Mutating an antibody Fv against a molybdopterin-binding domain

A phenylalanine stands out on one strand of this site, an aromatic ring in a neighborhood rich in glutamates and leucines. The target is a molybdenum-pterin binding domain-containing protein from Campylobacterales, possibly just one domain of it. All structures and binding effects here are computed, and none has been tested by experiment.

Target: MNKLEAKVLKIKSKESLNLVSFSFNSKTLSMISLDLNEEIKEQKKVLLSVKPTNITLAKNFEGFLSSSNRLLGKIANIEIGELLSSVTCDVDGTFIEAIITTNSLEQMNLALEEEIILLFKASDLAILEVLND

Starting Fv: VH: DVQLQESGPSLVKPSQTLSLTCSVTGDSVEDDKWSWIRKFPGNRLEYMGYVGLFDETGYNPSLKSRISITRDTSKNQYYLDLNSVTTEDTATYYCANNHLDYWGQGTLVTVSA VL: DIVLTQSPATLSVTPGNSVSLSCRASQSIETVLHWYQQKSHESPRLLIKYASYLQSGIPSRFRGRGRGTRFRLSINSVETEDFGMYFCQQSALFPKTFGGGTKLEIK

Predicted starting complex, target first:
Amino acid sequence: MNKLEAKVLKIKSKESLNLVSFSFNSKTLSMISLDLNEEIKEQKKVLLSVKPTNITLAKNFEGFLSSSNRLLGKIANIEIGELLSSVTCDVDGTFIEAIITTNSLEQMNLALEEEIILLFKASDLAILEVLND
Amino acid sequence: DVQLQESGPSLVKPSQTLSLTCSVTGDSVEDDKWSWIRKFPGNRLEYMGYVGLFDETGYNPSLKSRISITRDTSKNQYYLDLNSVTTEDTATYYCANNHLDYWGQGTLVTVSA
Amino acid sequence: DIVLTQSPATLSVTPGNSVSLSCRASQSIETVLHWYQQKSHESPRLLIKYASYLQSGIPSRFRGRGRGTRFRLSINSVETEDFGMYFCQQSALFPKTFGGGTKLEIK
């Protein structure tokens, strides 16, 4: 499970649906949530999570994508399994893991130190806990 | 926080199977890869292998077909089975997450007649 | 397998002095090299990941550097709590491997 420290920027709500944006390393992330803890308010520090299997990797891509969350990183490590491979990306000092099929890894010809785009949907981002200092 | 705890016998006889359990709290066993590492007398560390998503495994070739790592996501546990042990398998056994930043406290297993 | 060779095997130091520990890989692993401390009766503790990234809660007197096949862990002004074993570990090529360790002991 990837864990990202972030700060709540904005909350837009209609009935039970909440669209929340966060500041993460000077980038904006978005989350869709049906039930938002009342403790979650603007400027709160939070720990966010996204599953490695929910991260799409892209390189040399042109076009339009509906994934709301897009981070630029560099490949720090590749751990090759028989069927699944783990790609760990350095995103401004935060290490984020994506798990993709080994076949996709080979087809993309990914290499260490390569620039890569990490993509994930607003519905795949979640708040794990509020960070109190 | 993620916490891991090894449990199992501290003494195993040669030729038997060494079986250990790792109990995980603070994270889901289902969503990650989970590792076993051992430390021999003399401070040599050996990565043994992992079990991950969809029960995918990877094993250190040094252990050949003696090793099996499995998981039970309903109990949030994963397991080590090491077959046909000898005295050279005497070591402290650790469970850890994939990136080896969370470790259990370790359990000493002695293989002795 | 990637062999990690640590040197020296034992390093004796008076508290307050600085030390540097070496780890050499048998082939290039870029920056996929991590450093651990293990004190008696404790599990390994991650100090530095990816050659140079200091982990949260680790004192700033620890510093890592290196790329390719040559890596170093430096400890500025060693404190009494720093004595113990130090291991390097690579994740670039399966299986993950560890160095043989450097014992840091009081002189």

Numbering runs sequentially along each chain. Binder residues carry VH or VL, and unlabelled residues belong to the target. Each variant is compared with the reference, the best design so far.

Q: Would VL S91I be a predicted gain or loss for binding?

A: A loss. The backbone hydrogen bond to Asn77 survives, and VH Leu53 reaches Ile99, but VH Glu56 loses its bond to the Leu83 backbone and VL Lys49 leaves Phe95. The bulkier, branched side chain may nudge the whole interface.

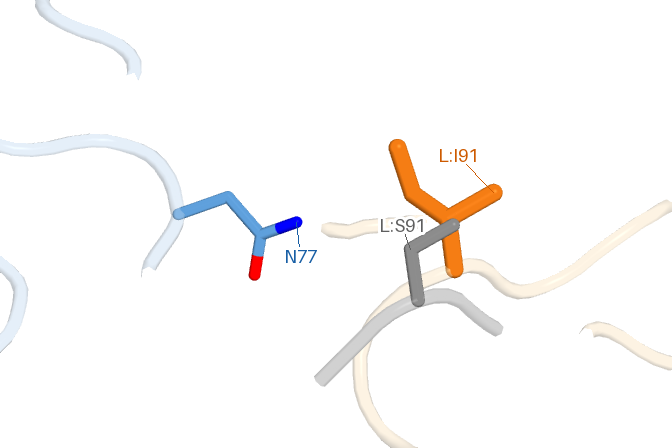
VL S91I beside Asn77, with the old side chain gray, the new one orange and target residues blue. Only one of the repeated predictions is pictured each time, with dashes for its possible hydrogen bonds; the discussion ignores those that don't recur across predictions.

Q: If the reference acquires VL Y50R, which way does predicted binding move?

A: Sharply downward. VL Tyr50 lies against Ala76, Asn77, Thr88 and Phe95, and with arginine the complex cannot be placed reliably. A flexible, charged chain is probably a poor substitute for a flat ring on this patch.

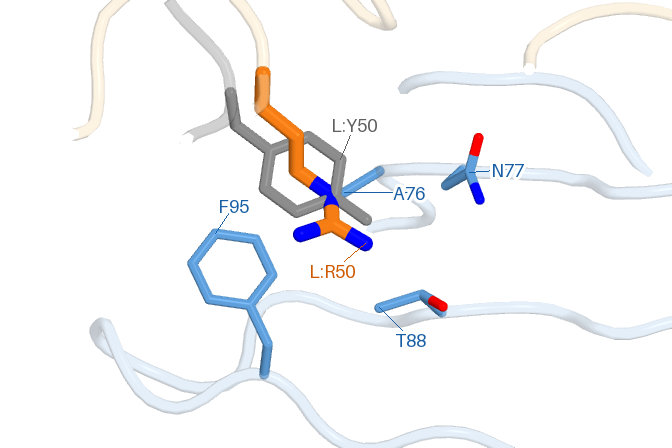
VL Y50R with Ala76, Asn77, Thr88 and Phe95.

Q: Up, down or flat: how does VH D27E/Y50F affect modelled binding?

A: Flat. The longer VH Glu27 rests on Met1 and hydrogen-bonds to its backbone, while VH Phe50 gives up the tyrosine's faint touch on Gly81. Elsewhere, VH Tyr102 gains a bond to Lys3 and VH Glu56 loses one to the Leu84 backbone. These changes may cancel, and the reference stays.

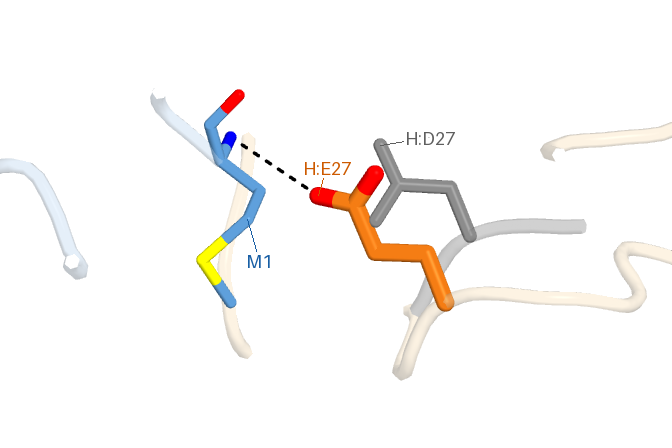
VH D27E with Met1.

Q: Is the VL E30Y variant predicted to bind more strongly?

A: Yes, it appears to. VL Glu30 touches Leu112 but holds its negative charge near Glu113. Tyrosine keeps the leucine contact and removes that likely repulsion. This variant becomes the reference.

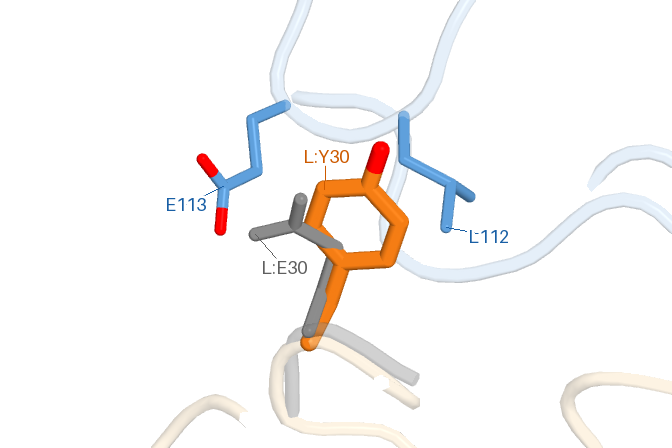
VL E30Y with Leu112 and Glu113.

Q: Would VL Y50L be an expected gain or loss?

A: A large loss. No dependable pose remains once the tyrosine's contacts with Ala76, Asn77, Thr88 and Phe95 are entrusted to leucine. Hydrophobicity alone seems insufficient, which suggests that the ring's size and shape matter.

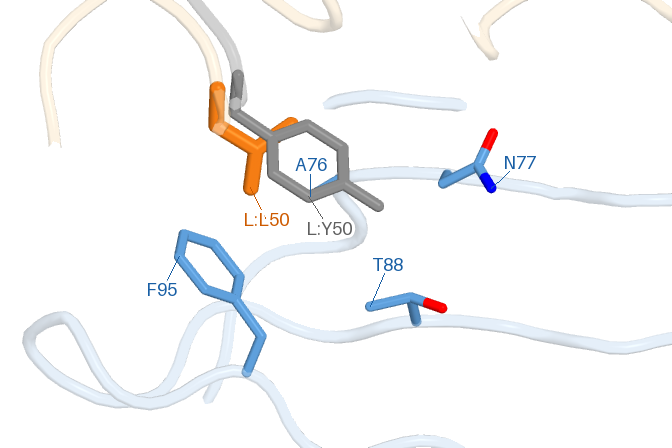
VL Y50L with Ala76, Asn77, Thr88 and Phe95.

Q: Suppose the reference takes on VH E56I/VL Y30F. Where does predicted binding go?

A: Far downward, with no trustworthy pose. VH Glu56 touches Gly81 and hydrogen-bonds to the backbone of Glu82 and Leu83, which an isoleucine side chain cannot do. VL Tyr30, against Leu112, loses only its hydroxyl. Chemistry points to the VH mutation, but neither is tested alone.

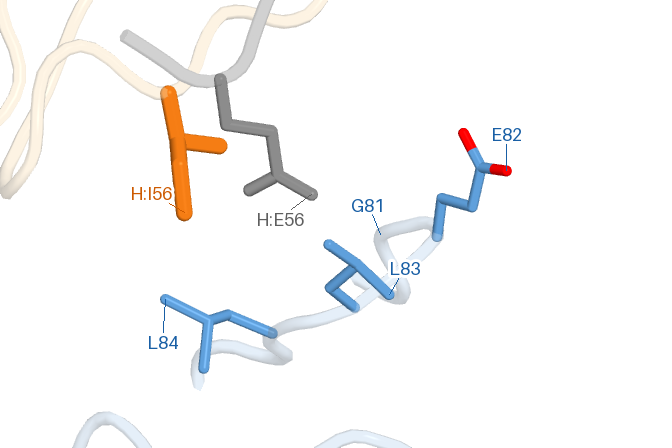
VH E56I with Gly81, Glu82, Leu83 and Leu84.

Q: Is modelled binding up, down or flat for VH D32E/H99R?

A: Flat. VH Asp32 sits near the like-charged Glu97, whereas VH Glu32 reaches Met1 and bonds to its backbone. VH Arg99 turns the histidine's hydrogen bond with Glu97 into a salt bridge and bonds to Asn2 and the Phe95 backbone, while VH Tyr102 picks up Lys3. The contacts do not explain the lack of gain, and the pair is dropped.

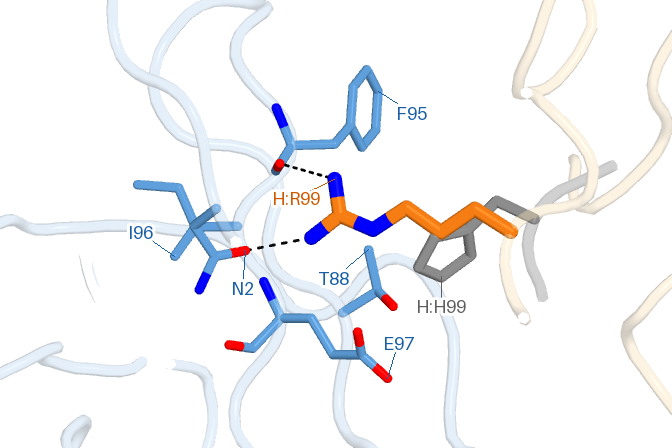
VH H99R with Asn2, Phe95 and Glu97.

Q: Is VL Y53D predicted to strengthen binding?

A: No, it appears to bind far more weakly, and its placement becomes uncertain. VL Tyr53 hydrogen-bonds to Asp90 and leans on Gly93 and Phe95. Aspartate removes the ring and would bring a negative charge toward Asp90, both plausible costs.

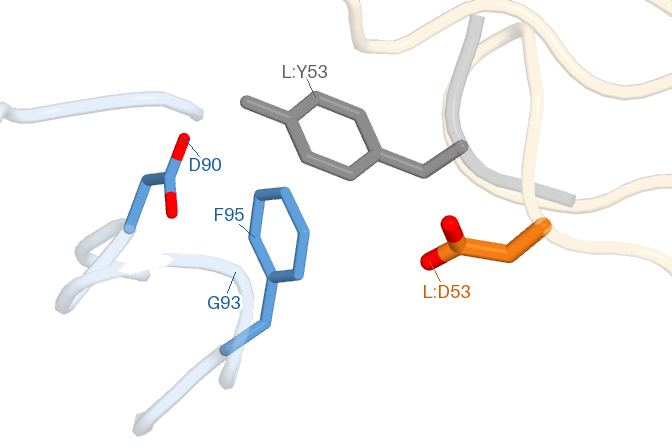
VL Y53D with Asp90, Gly93 and Phe95.

Q: Would VH D31G count as a predicted gain or loss?

A: Neither one. VH Asp31 lies against Lys51 in a salt bridge, and glycine makes no lasting contact. The bridge apparently adds little, perhaps because water competes well for both charges. The reference keeps its aspartate.

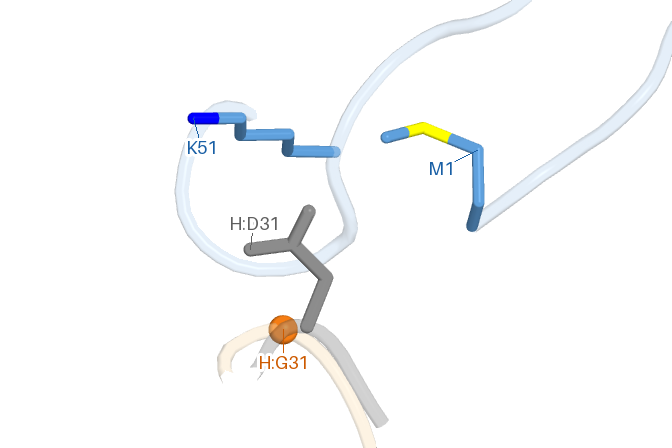
VH D31G with Met1 and Lys51.

Q: With VH K33R added to the reference, which way is binding expected to move?

A: Upward, most likely. VH Lys33 only grazes Glu79 and Ser86, while arginine hydrogen-bonds to the Leu84 backbone. The charge is unchanged, so the reach and bonding geometry of the guanidinium group probably account for the gain. This mutation is carried forward.

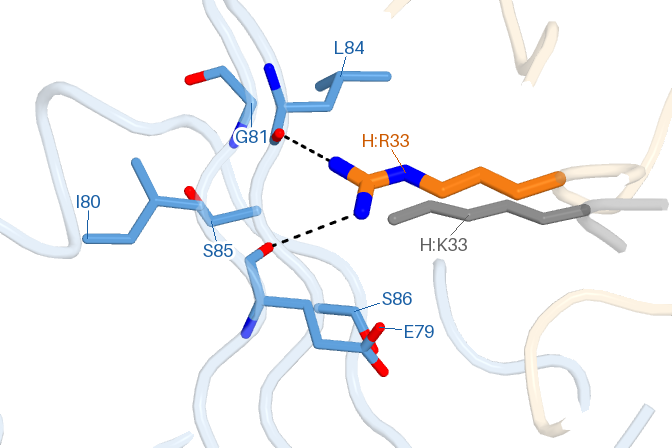
VH K33R with Glu79, Leu84 and Ser86.

Q: Up, down or flat: what is the prediction for VH Y50W?

A: Flat. Tryptophan merely brushes Gly81, as tyrosine does, so the larger ring finds nothing new to hold. The reference is unchanged.

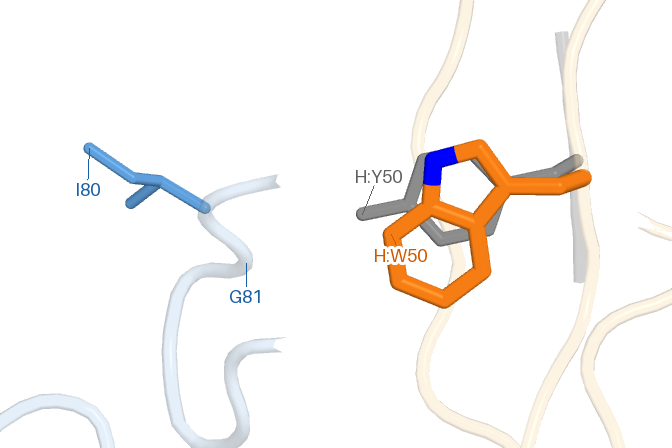
VH Y50W with Ile80 and Gly81.

Q: Is VH Y50F/VL K96A predicted to bind more tightly?

A: No, it appears much weaker, and the model settles on no reliable arrangement. VH Tyr50 has only a marginal contact with Gly81, but VL Lys96 forms a salt bridge with Glu79 that alanine cannot. Since VH Y50F was tolerated in an earlier pair, the lysine's removal is the likelier cause, though it is not isolated.

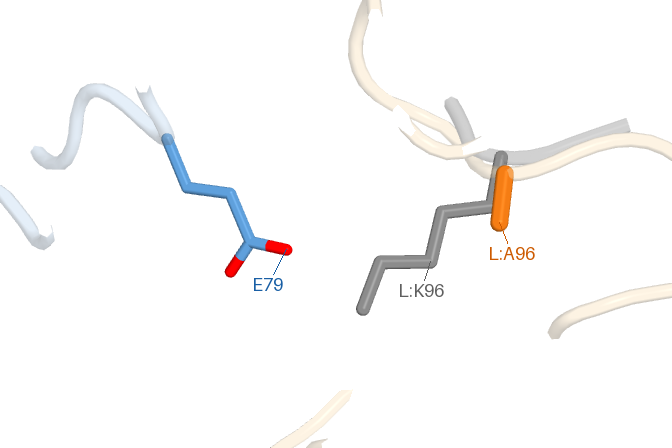
VL K96A with Glu79.

Q: Would VL K49R be a gain or a loss in computed binding?

A: Neither one. Both long, positive side chains rest against Phe95 from this framework position and seem interchangeable. Lysine stays.

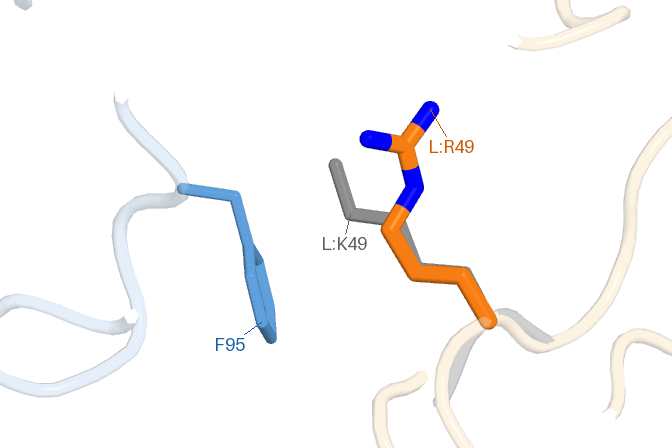
VL K49R with Phe95.

Q: If VL S91R enters the reference, in which direction does predicted binding shift?

A: Downward. Arginine keeps the backbone bond to Asn77 and adds a salt bridge with Glu79, but VH Asn98 loses its own hydrogen bond to that glutamate. Together with the isoleucine result, this suggests the position has little room for a large side chain.

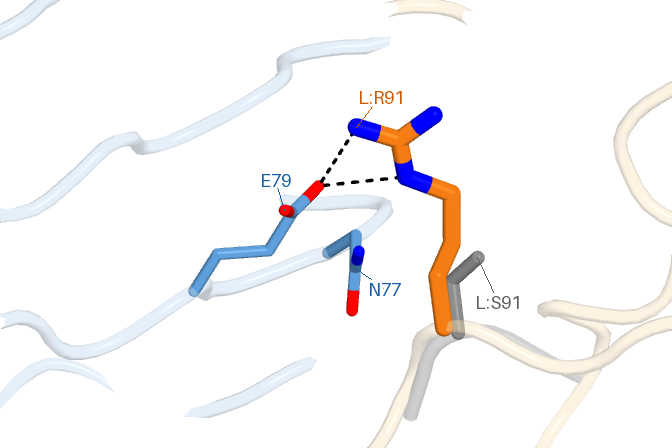
VL S91R with Asn77 and Glu79.

Q: Does VH N98K/VL Y30N leave modelled binding up, down or flat?

A: Down. VH Lys98 trades the asparagine's hydrogen bond to Glu79 for salt bridges with Glu79 and Glu97. VL Asn30 still touches Leu112 and bonds to Glu113, where the tyrosine had been resting. However, VH Arg33 and VH Glu56 lose their backbone bonds along Glu82 to Leu84. That loss may outweigh the new contacts, and neither mutation can be blamed alone.

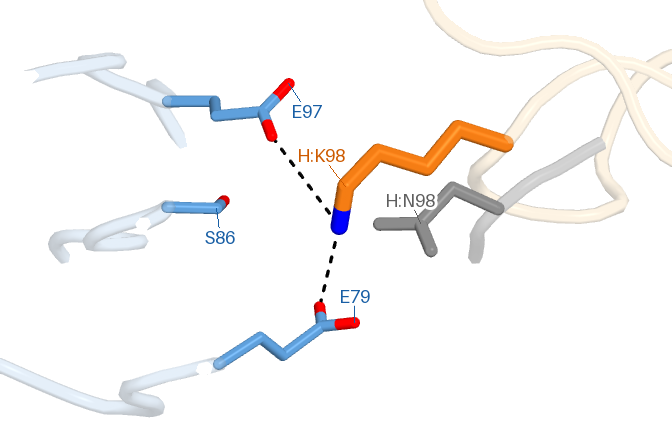
VH N98K with Glu79, Ser86 and Glu97.

Q: Is VH G52M/VL A92T expected to bind more strongly?

A: Yes, it appears stronger. VH Gly52 has no stable contact, while methionine settles against Leu84 and Ile99. VL Thr92 skims Asn77 and Ile78, as alanine does, and now Leu112 too. The new hydrophobic packing is the likelier source of the gain, but the mutations are not separated. Both join the reference.

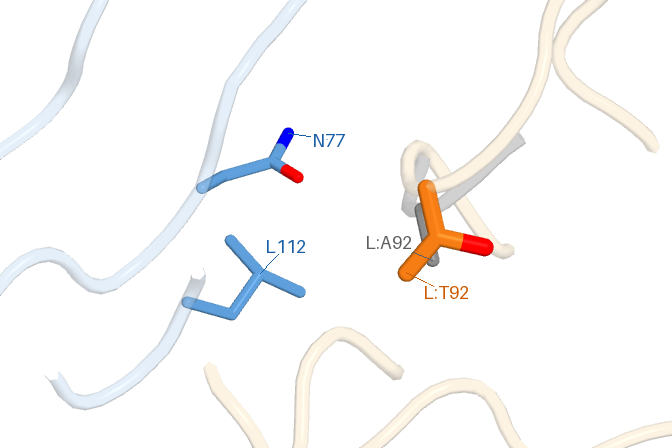
VL A92T with Asn77 and Leu112.

Q: Would VL K49Y/Y50V be a predicted gain or loss?

A: A large loss, leaving no credible pose. VL Lys49 touches Phe95, and VL Tyr50 covers Ala76, Asn77 and Phe95. A tyrosine one position earlier does not appear to make up for a small valine there. This fits the other replacements of VL Tyr50, although VL K49Y may also contribute.

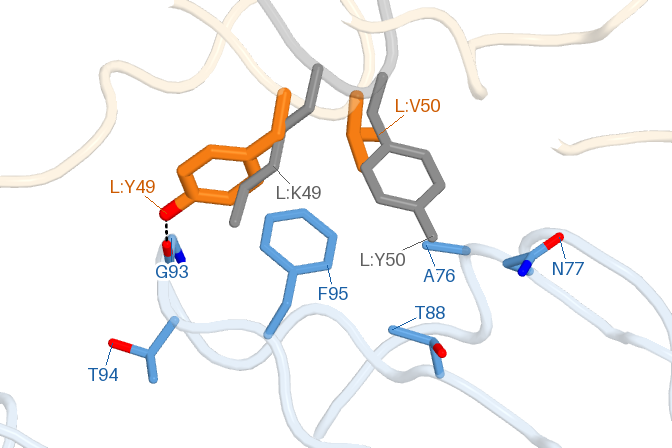
VL K49Y/Y50V with Ala76, Asn77, Thr88 and Phe95.

The best design carries VH K33R/G52M and VL E30Y/A92T. It is predicted to bind far better than the starting Fv, with a confidently modelled interface.

Final Fv: VH: DVQLQESGPSLVKPSQTLSLTCSVTGDSVEDDRWSWIRKFPGNRLEYMGYVMLFDETGYNPSLKSRISITRDTSKNQYYLDLNSVTTEDTATYYCANNHLDYWGQGTLVTVSA VL: DIVLTQSPATLSVTPGNSVSLSCRASQSIYTVLHWYQQKSHESPRLLIKYASYLQSGIPSRFRGRGRGTRFRLSINSVETEDFGMYFCQQSTLFPKTFGGGTKLEIK

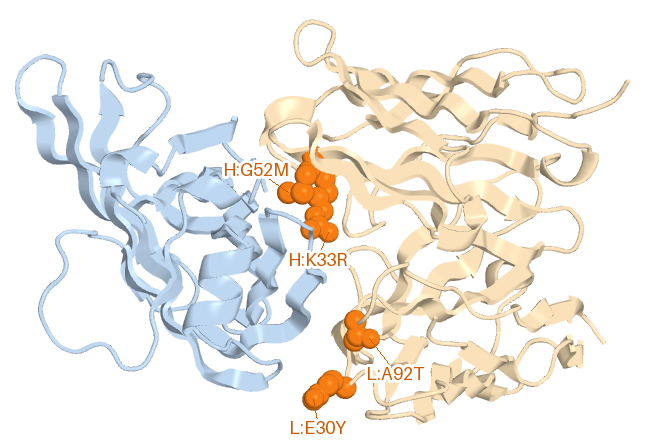
The final complex, with the target pale blue, the binder pale orange and side chains that differ from the start as orange spheres.

The predictions favor tyrosines at VL 50 and VL 53 around Phe95, one extending to Ala76 and Asn77 and the other bonding to Asp90. Lysine or arginine serves beside them at VL 49. Near Leu112 and Glu113, VL 30 does better with a neutral ring than with an acid.

Along Glu82 to Leu84, the models favor side chains that bond to the backbone: arginine at VH 33 and, on less direct evidence, glutamate at VH 56. Paired mutations also support hydrophobic methionine at VH 52 against Leu84 and Ile99, lysine at VL 96 facing Glu79, and keeping VH Asn98 bonded to that same glutamate. VH 31 and VH 50 appear tolerant.

The predictions argue against removing the VL tyrosines at Phe95, enlarging VL Ser91, and adding salt bridges to Glu79 at the expense of existing hydrogen bonds.